# Mutations in a minibinder against Tse2

The target was the Tse2 ADP-ribosyltransferase toxin domain-containing protein from Pseudomonadota.

Target sequence: MDNEIVQFKSLVELREYIIQFDGYRARPTQAGEHPTLYREGDTCNSNTSGVRHRDYFFDVDGAWVLPHNQKGLSFSGTWKHLSGVYKMFSRGTERYPDVHWVLSKADLPKGLKFEPDMSKSSKAKGHYFLTVTERMHVSQLRQKLLWIADRMQKISPDGDLV

Starting binder sequence: MSREEVERILREIRENLDRIEKGEKLLKEDMEQLKRDFDELVREIKKNPSKEKARELIKEYRGKVGRFENKKDNVKQYYDIVMQKLENLIKNI

A model of the two together, with the target as the first chain:
Amino acid sequence: MDNEIVQFKSLVELREYIIQFDGYRARPTQAGEHPTLYREGDTCNSNTSGVRHRDYFFDVDGAWVLPHNQKGLSFSGTWKHLSGVYKMFSRGTERYPDVHWVLSKADLPKGLKFEPDMSKSSKAKGHYFLTVTERMHVSQLRQKLLWIADRMQKISPDGDLV
Amino acid sequence: MSREEVERILREIRENLDRIEKGEKLLKEDMEQLKRDFDELVREIKKNPSKEKARELIKEYRGKVGRFENKKDNVKQYYDIVMQKLENLIKNI
């Protein structure tokens, strides 16, 4: 399959790479971070078992995630949205972010679905949520997010970006 | 709108009203704890820690406030669902 580490030296190269994949859903992360889960104990990204609280709609017990078509992990489906998020993640960091991506038509675990952000904000254009479509325990959601992460493609910066 | 769909929507509203009741109780308890944690932060600052230690303590407390805000936002969504479903009934019944 892919036997090389995919890298880019500039945002131009990143764009040229990603736009060749029609229907991509891309997510930048801080360098070396997991694409779909957060570190347990992260005080800035409060989470249970890596599932970030502010990404999802939880039942009152905090252990079950409820369906919601406008809450989930954020993804970019357009270059304008992706580059904006990438630049935001790049501020004040020594290491430039990685980009992880899948196609919108990729197989997803049961109960997960990409939905466009339907808000009227200008920031919603090209923004997608990886949403939860049925009630599930947070441990089930974790396993499904791990499954997706193992199947995402990754492109990483190769040095300082221009 | 079908009678079955109306009944389903009414059940969903009731479920979210129940979530609101329990969630508000938990938020009250969490606020009381947040106040106690602040009193503890004040006591630690009065011990004249280094600037680095003081900053660390304040950042930790900020994290606790942030987690409380997230829980409050979650409860707000139960209210939003109730209102959304009521509006749906008004429009379509």

Every structure and binding outcome here was predicted by computation, and none was measured.

## Design 1: R19->N, G63->A and N74->Y

The binder mutations R19->N in helix 1 and G63->A and N74->Y in helix 2 were together predicted to weaken binding greatly. In the starting design, R19 formed a salt bridge with target D59 and lay against target L66, while G63 only grazed target T43. N74 rested on target F58 and hydrogen-bonded to its backbone. The variant could not be placed reliably on the target. A bulky tyrosine may have disrupted that backbone bond, but the three effects could not be separated. The start remained the incumbent.

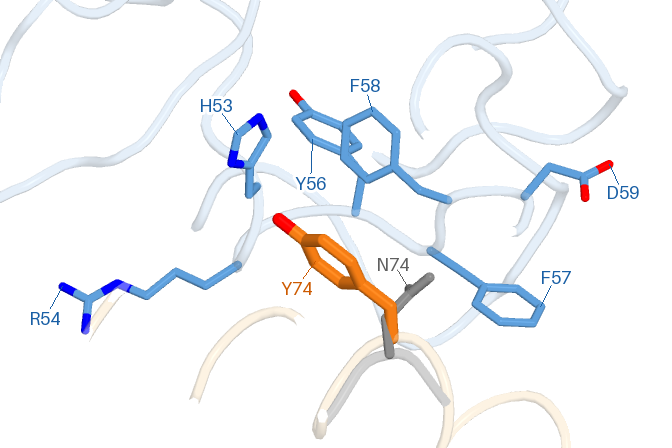
N74->Y laid onto the earlier design's pose, with the old side chain gray, the new one orange and target residues, including F57 and F58, blue. Dashes in these pictures mark polar contacts in a single prediction; the text follows the consensus of the predictions, so the two can differ.

## Design 2: N70->D

N70->D, in helix 2, was predicted to be helpful and was carried forward. The asparagine had only brushed target S46 and R54, whereas the aspartate settled against target H53. The two side chains are nearly the same size, so the gain plausibly came from bringing a negative charge near the target's histidine and arginine.

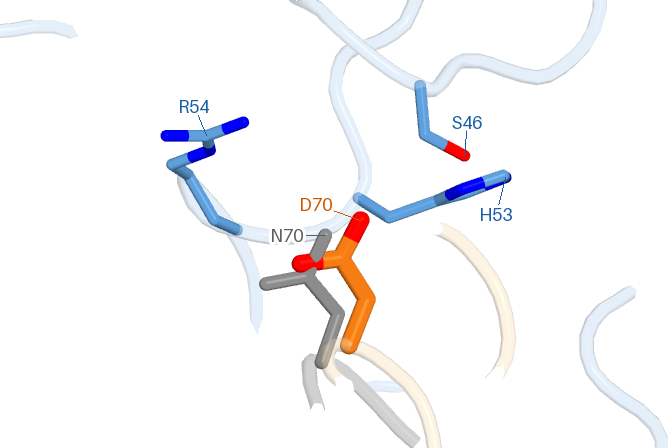
N70->D beside target S46, H53 and R54.

## Design 3: Q77->L

With Q77->L in helix 2, the design was predicted to bind more tightly and became the incumbent. Both side chains lay against target F57 and K71. With the partners unchanged, the likely difference was chemical: leucine suits a phenyl ring and the aliphatic stem of a lysine better than a polar amide does.

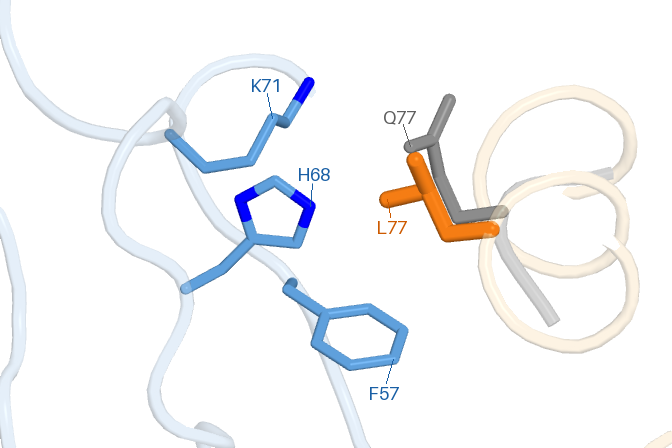
Q77->L with target F57, H68 and K71.

## Design 4: R62->V

The helix 2 mutation R62->V was predicted to be harmless but brought no gain, so the incumbent stood. Arginine had made only glancing contact with target C44, and valine made no lasting contact at all. There was apparently little to lose here.

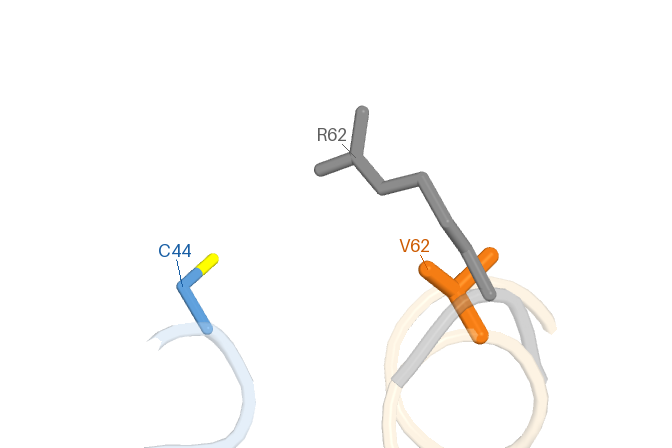
R62->V near target C44.

## Design 5: G23->P

G23->P, in helix 1, was predicted to be very harmful and was dropped. The glycine had just reached target V60, and the proline variant had no dependable binding mode. Proline lacks the amide hydrogen needed for helical hydrogen bonding, so a distorted helix seems a likelier cause than the loss of so faint a contact.

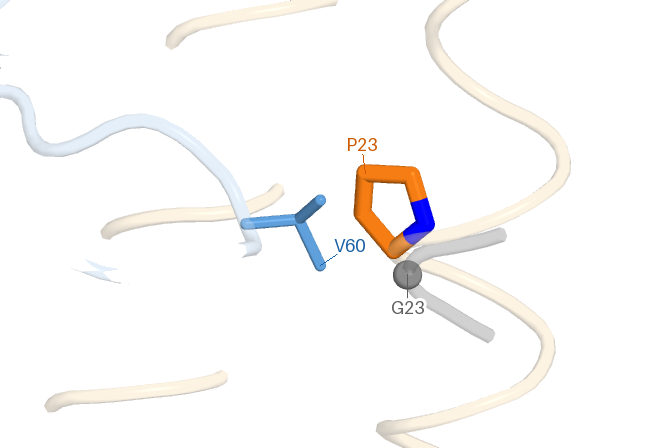
G23->P next to target V60.

## Design 6: R19->A

Shortening a helix 1 side chain with R19->A was predicted to strengthen binding, and the mutation was kept. It gave up the salt bridge to target D59 and the contact with target L66, leaving an alanine that merely skimmed target V60.

Elsewhere, binder K22 gained a salt bridge with target D61, and binder R67 and D70 both lay against target H53, although binder Y78 lost its hydrogen bond to the backbone of target V60. Removing the long arginine may have let the binder settle into a better overall fit.

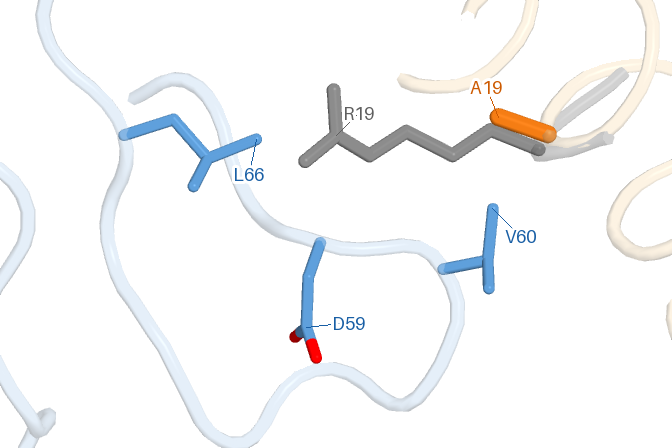
R19->A with target D59, V60 and L66.

## Design 7: K59->R, G66->I and R67->Y

This design combined K59->R, G66->I and R67->Y, all in helix 2. It was predicted to bind more tightly, and all three passed into the incumbent. Isoleucine reached target C44, where glycine had had no steady partner. Tyrosine kept the arginine's contacts with target S46 and H53, and binder position 59 still only grazed target T43. The added hydrophobic contact is an attractive explanation, but none of these mutations was tested alone.

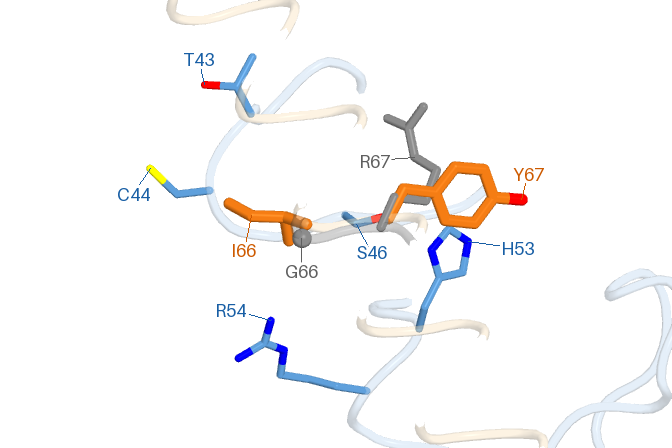
R67->Y and G66->I among target residues including C44, S46 and H53.

## Design 8: Y78->M

Y78->M, in helix 2, was predicted to weaken binding sharply and was rejected. Tyrosine had lain against target F57 and V60 while hydrogen-bonding to the backbone of target F58. Methionine still touched target F57 and V60, and D59 as well, but the hydrogen bond was gone, and binder I66 came away from target C44. Flexible hydrophobic packing seemed a poor substitute for a ring with an anchored hydroxyl.

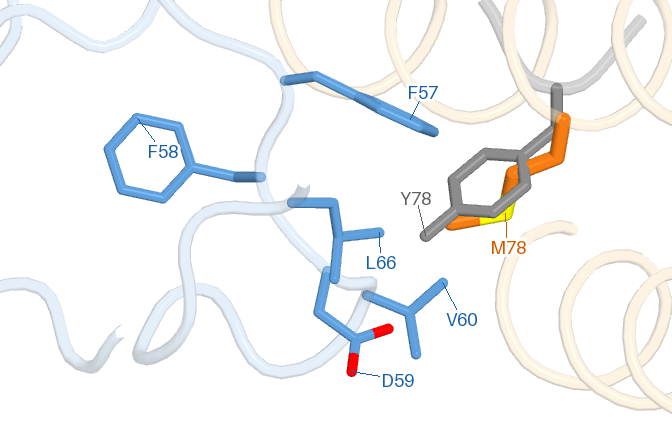
Y78->M with target F57, F58, D59 and V60.

## Design 9: A19->E, K22->Q and D70->E

A19->E and K22->Q in helix 1, joined by D70->E in helix 2, were predicted to be very harmful, and none was kept. In the incumbent, A19 sat at the edge of target V60, while K22 leaned on that valine and paired with target D61. D70 lay against target H53 and R54, by now forming a salt bridge with the latter.

No convincing complex emerged for the variant. Adding an acid and removing a base near target D59 and D61 probably made the charges less compatible, and the longer glutamate at binder position 70 may also have fitted poorly.

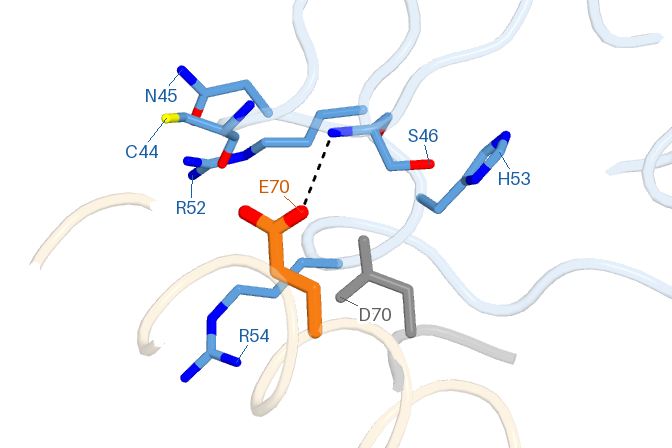
D70->E among target residues including S46, H53 and R54.

## Design 10: Y78->W

The design carrying Y78->W was predicted to bind more weakly, so tyrosine stayed. Tryptophan held on to target F57 and reached target L66, but lost both the contact with target V60 and the bond to the backbone of target F58. The larger ring presumably supplied aromatic packing without putting its donor where the hydroxyl had been.

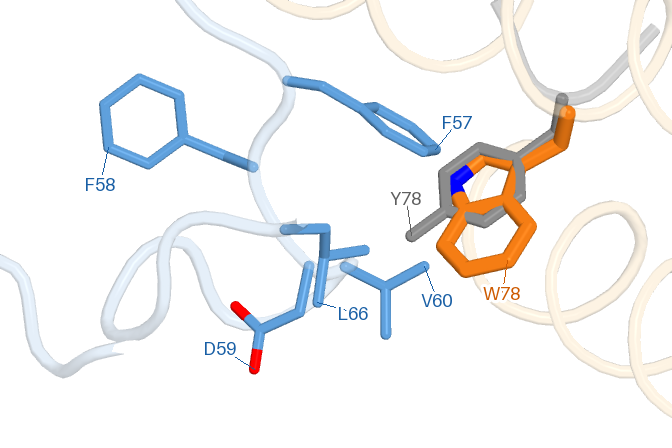
Y78->W with target F57, F58, V60 and L66.

## Design 11: R62->N

R62->N was predicted to leave binding essentially unchanged and was not adopted. The arginine's faint contacts with target T43 and C44 disappeared, and asparagine found no stable partner. As with valine, this suggested that the position contributed little to the interface.

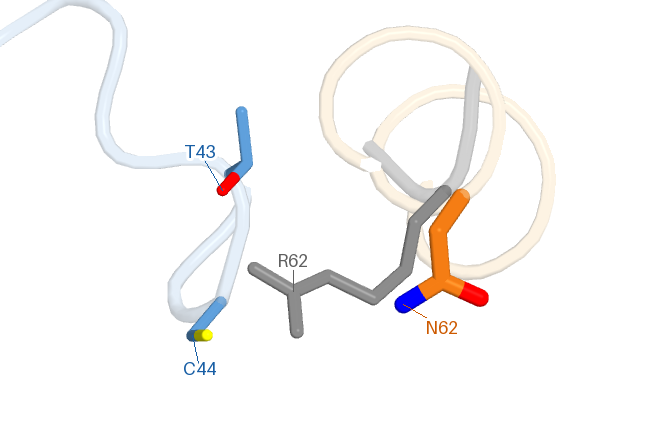
R62->N near target T43 and C44.

## Design 12: Y78->H

With Y78->H, the binder was predicted to bind far more weakly, and the incumbent was retained. Histidine touched only target F57, giving up target V60 and the hydrogen bond to target F58. It can donate a hydrogen bond, but was probably too short to make this one. Methionine, tryptophan and histidine all kept the packing against target F57 and all lost the backbone bond, which argues that the bond mattered.

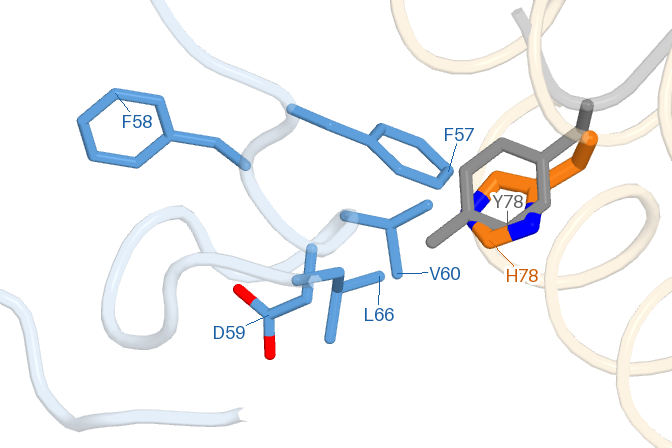
Y78->H with target F57, F58 and V60.

## Design 13: K22->E, L26->M and I66->A

K22->E and L26->M in helix 1, together with I66->A in helix 2, were predicted to weaken binding greatly and were discarded. Glutamate still lay on target V60, but put a like charge beside target D61 in place of a salt bridge. Methionine made fuller contact with target V60 than leucine had, while alanine fell short of target C44. Binder D70 also gained a hydrogen bond to target S46 and stopped packing against target R54. Charge repulsion and lost packing were both plausible causes, in unknown proportions.

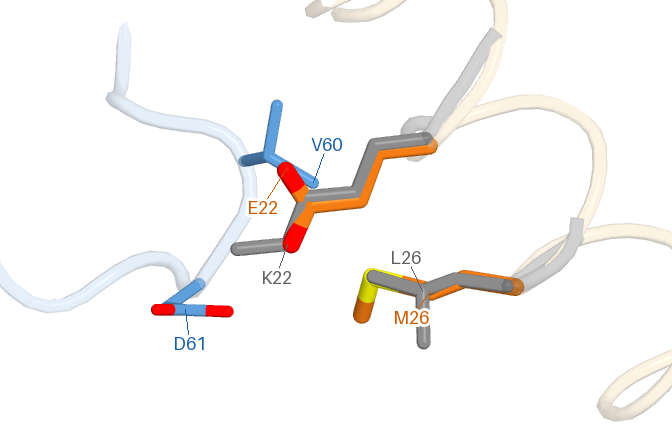
K22->E and L26->M beside target V60 and D61.

## Design 14: K22->N, R59->T and L77->Y

The combination of K22->N in helix 1 with R59->T and L77->Y in helix 2 was predicted to be strongly harmful, leaving the incumbent in place. The variant's position on the target was too uncertain to reveal new contacts. Asparagine could not have kept the salt bridge to target D61, and tyrosine may have crowded the leucine's site against target F57 and K71. Binder R59, which only brushed target T43, was a less likely cause but could not be excluded.

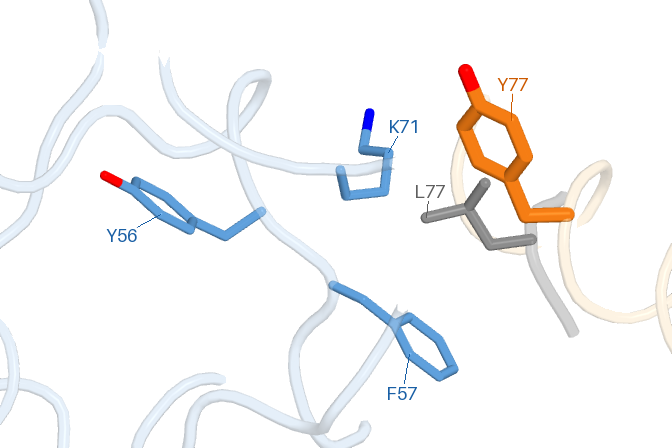
L77->Y laid onto the earlier design's pose, with target Y56, F57 and K71.

## Design 15: N74->I

N74->I, in helix 2, was predicted to weaken binding severely and was not kept. Asparagine had packed against target F58 and hydrogen-bonded to its backbone, and with isoleucine no reliable complex was found. A branched hydrocarbon cannot satisfy a backbone polar group, which may explain the loss. The result also fitted design 1, in which this asparagine had been replaced.

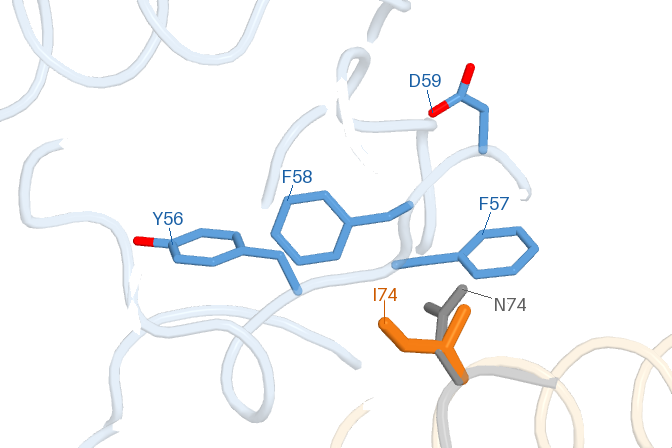
N74->I laid onto the earlier design's pose, with target Y56, F57, F58 and D59.

## The final design: R19->A, K59->R, G66->I, R67->Y, N70->D and Q77->L

Design 7 was the best overall. It was predicted to bind far more tightly than the start, and its interface was modelled with confidence.

Final binder sequence: MSREEVERILREIRENLDAIEKGEKLLKEDMEQLKRDFDELVREIKKNPSKEKARELIREYRGKVIYFEDKKDNVKLYYDIVMQKLENLIKNI

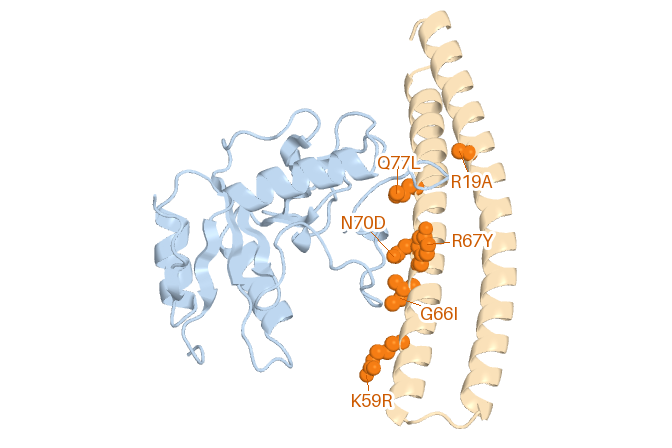
The whole final complex, with the target pale blue, the binder pale orange and the side chains that differ from the start as orange spheres.

## What this target wants from a binder

The predictions favored a helix that engaged both the backbone and the side chains of the target loop around F57 and F58. Binder N74 and Y78 each hydrogen-bonded to the backbone of target F58, while binder L77, Y78 and I81 gathered around target F57. Leucine was preferred to glutamine at position 77, and I81 was never varied.

Around this core, the models favored complementary charges, with binder K22 facing target D61 and binder D70 facing target H53 and R54. A hydrophobic I66 against target C44 and an aromatic Y67 against target S46 and H53 completed the binder's interface, though their separate contributions were unresolved. Alanine was preferred to arginine at binder position 19 despite the lost salt bridge, and position 62 tolerated both replacements tried.

The predictions argued against replacing binder N74 or Y78, against proline at position 23 in helix 1 and, on the evidence of combined mutations only, against removing or reversing the positive charge facing target D61.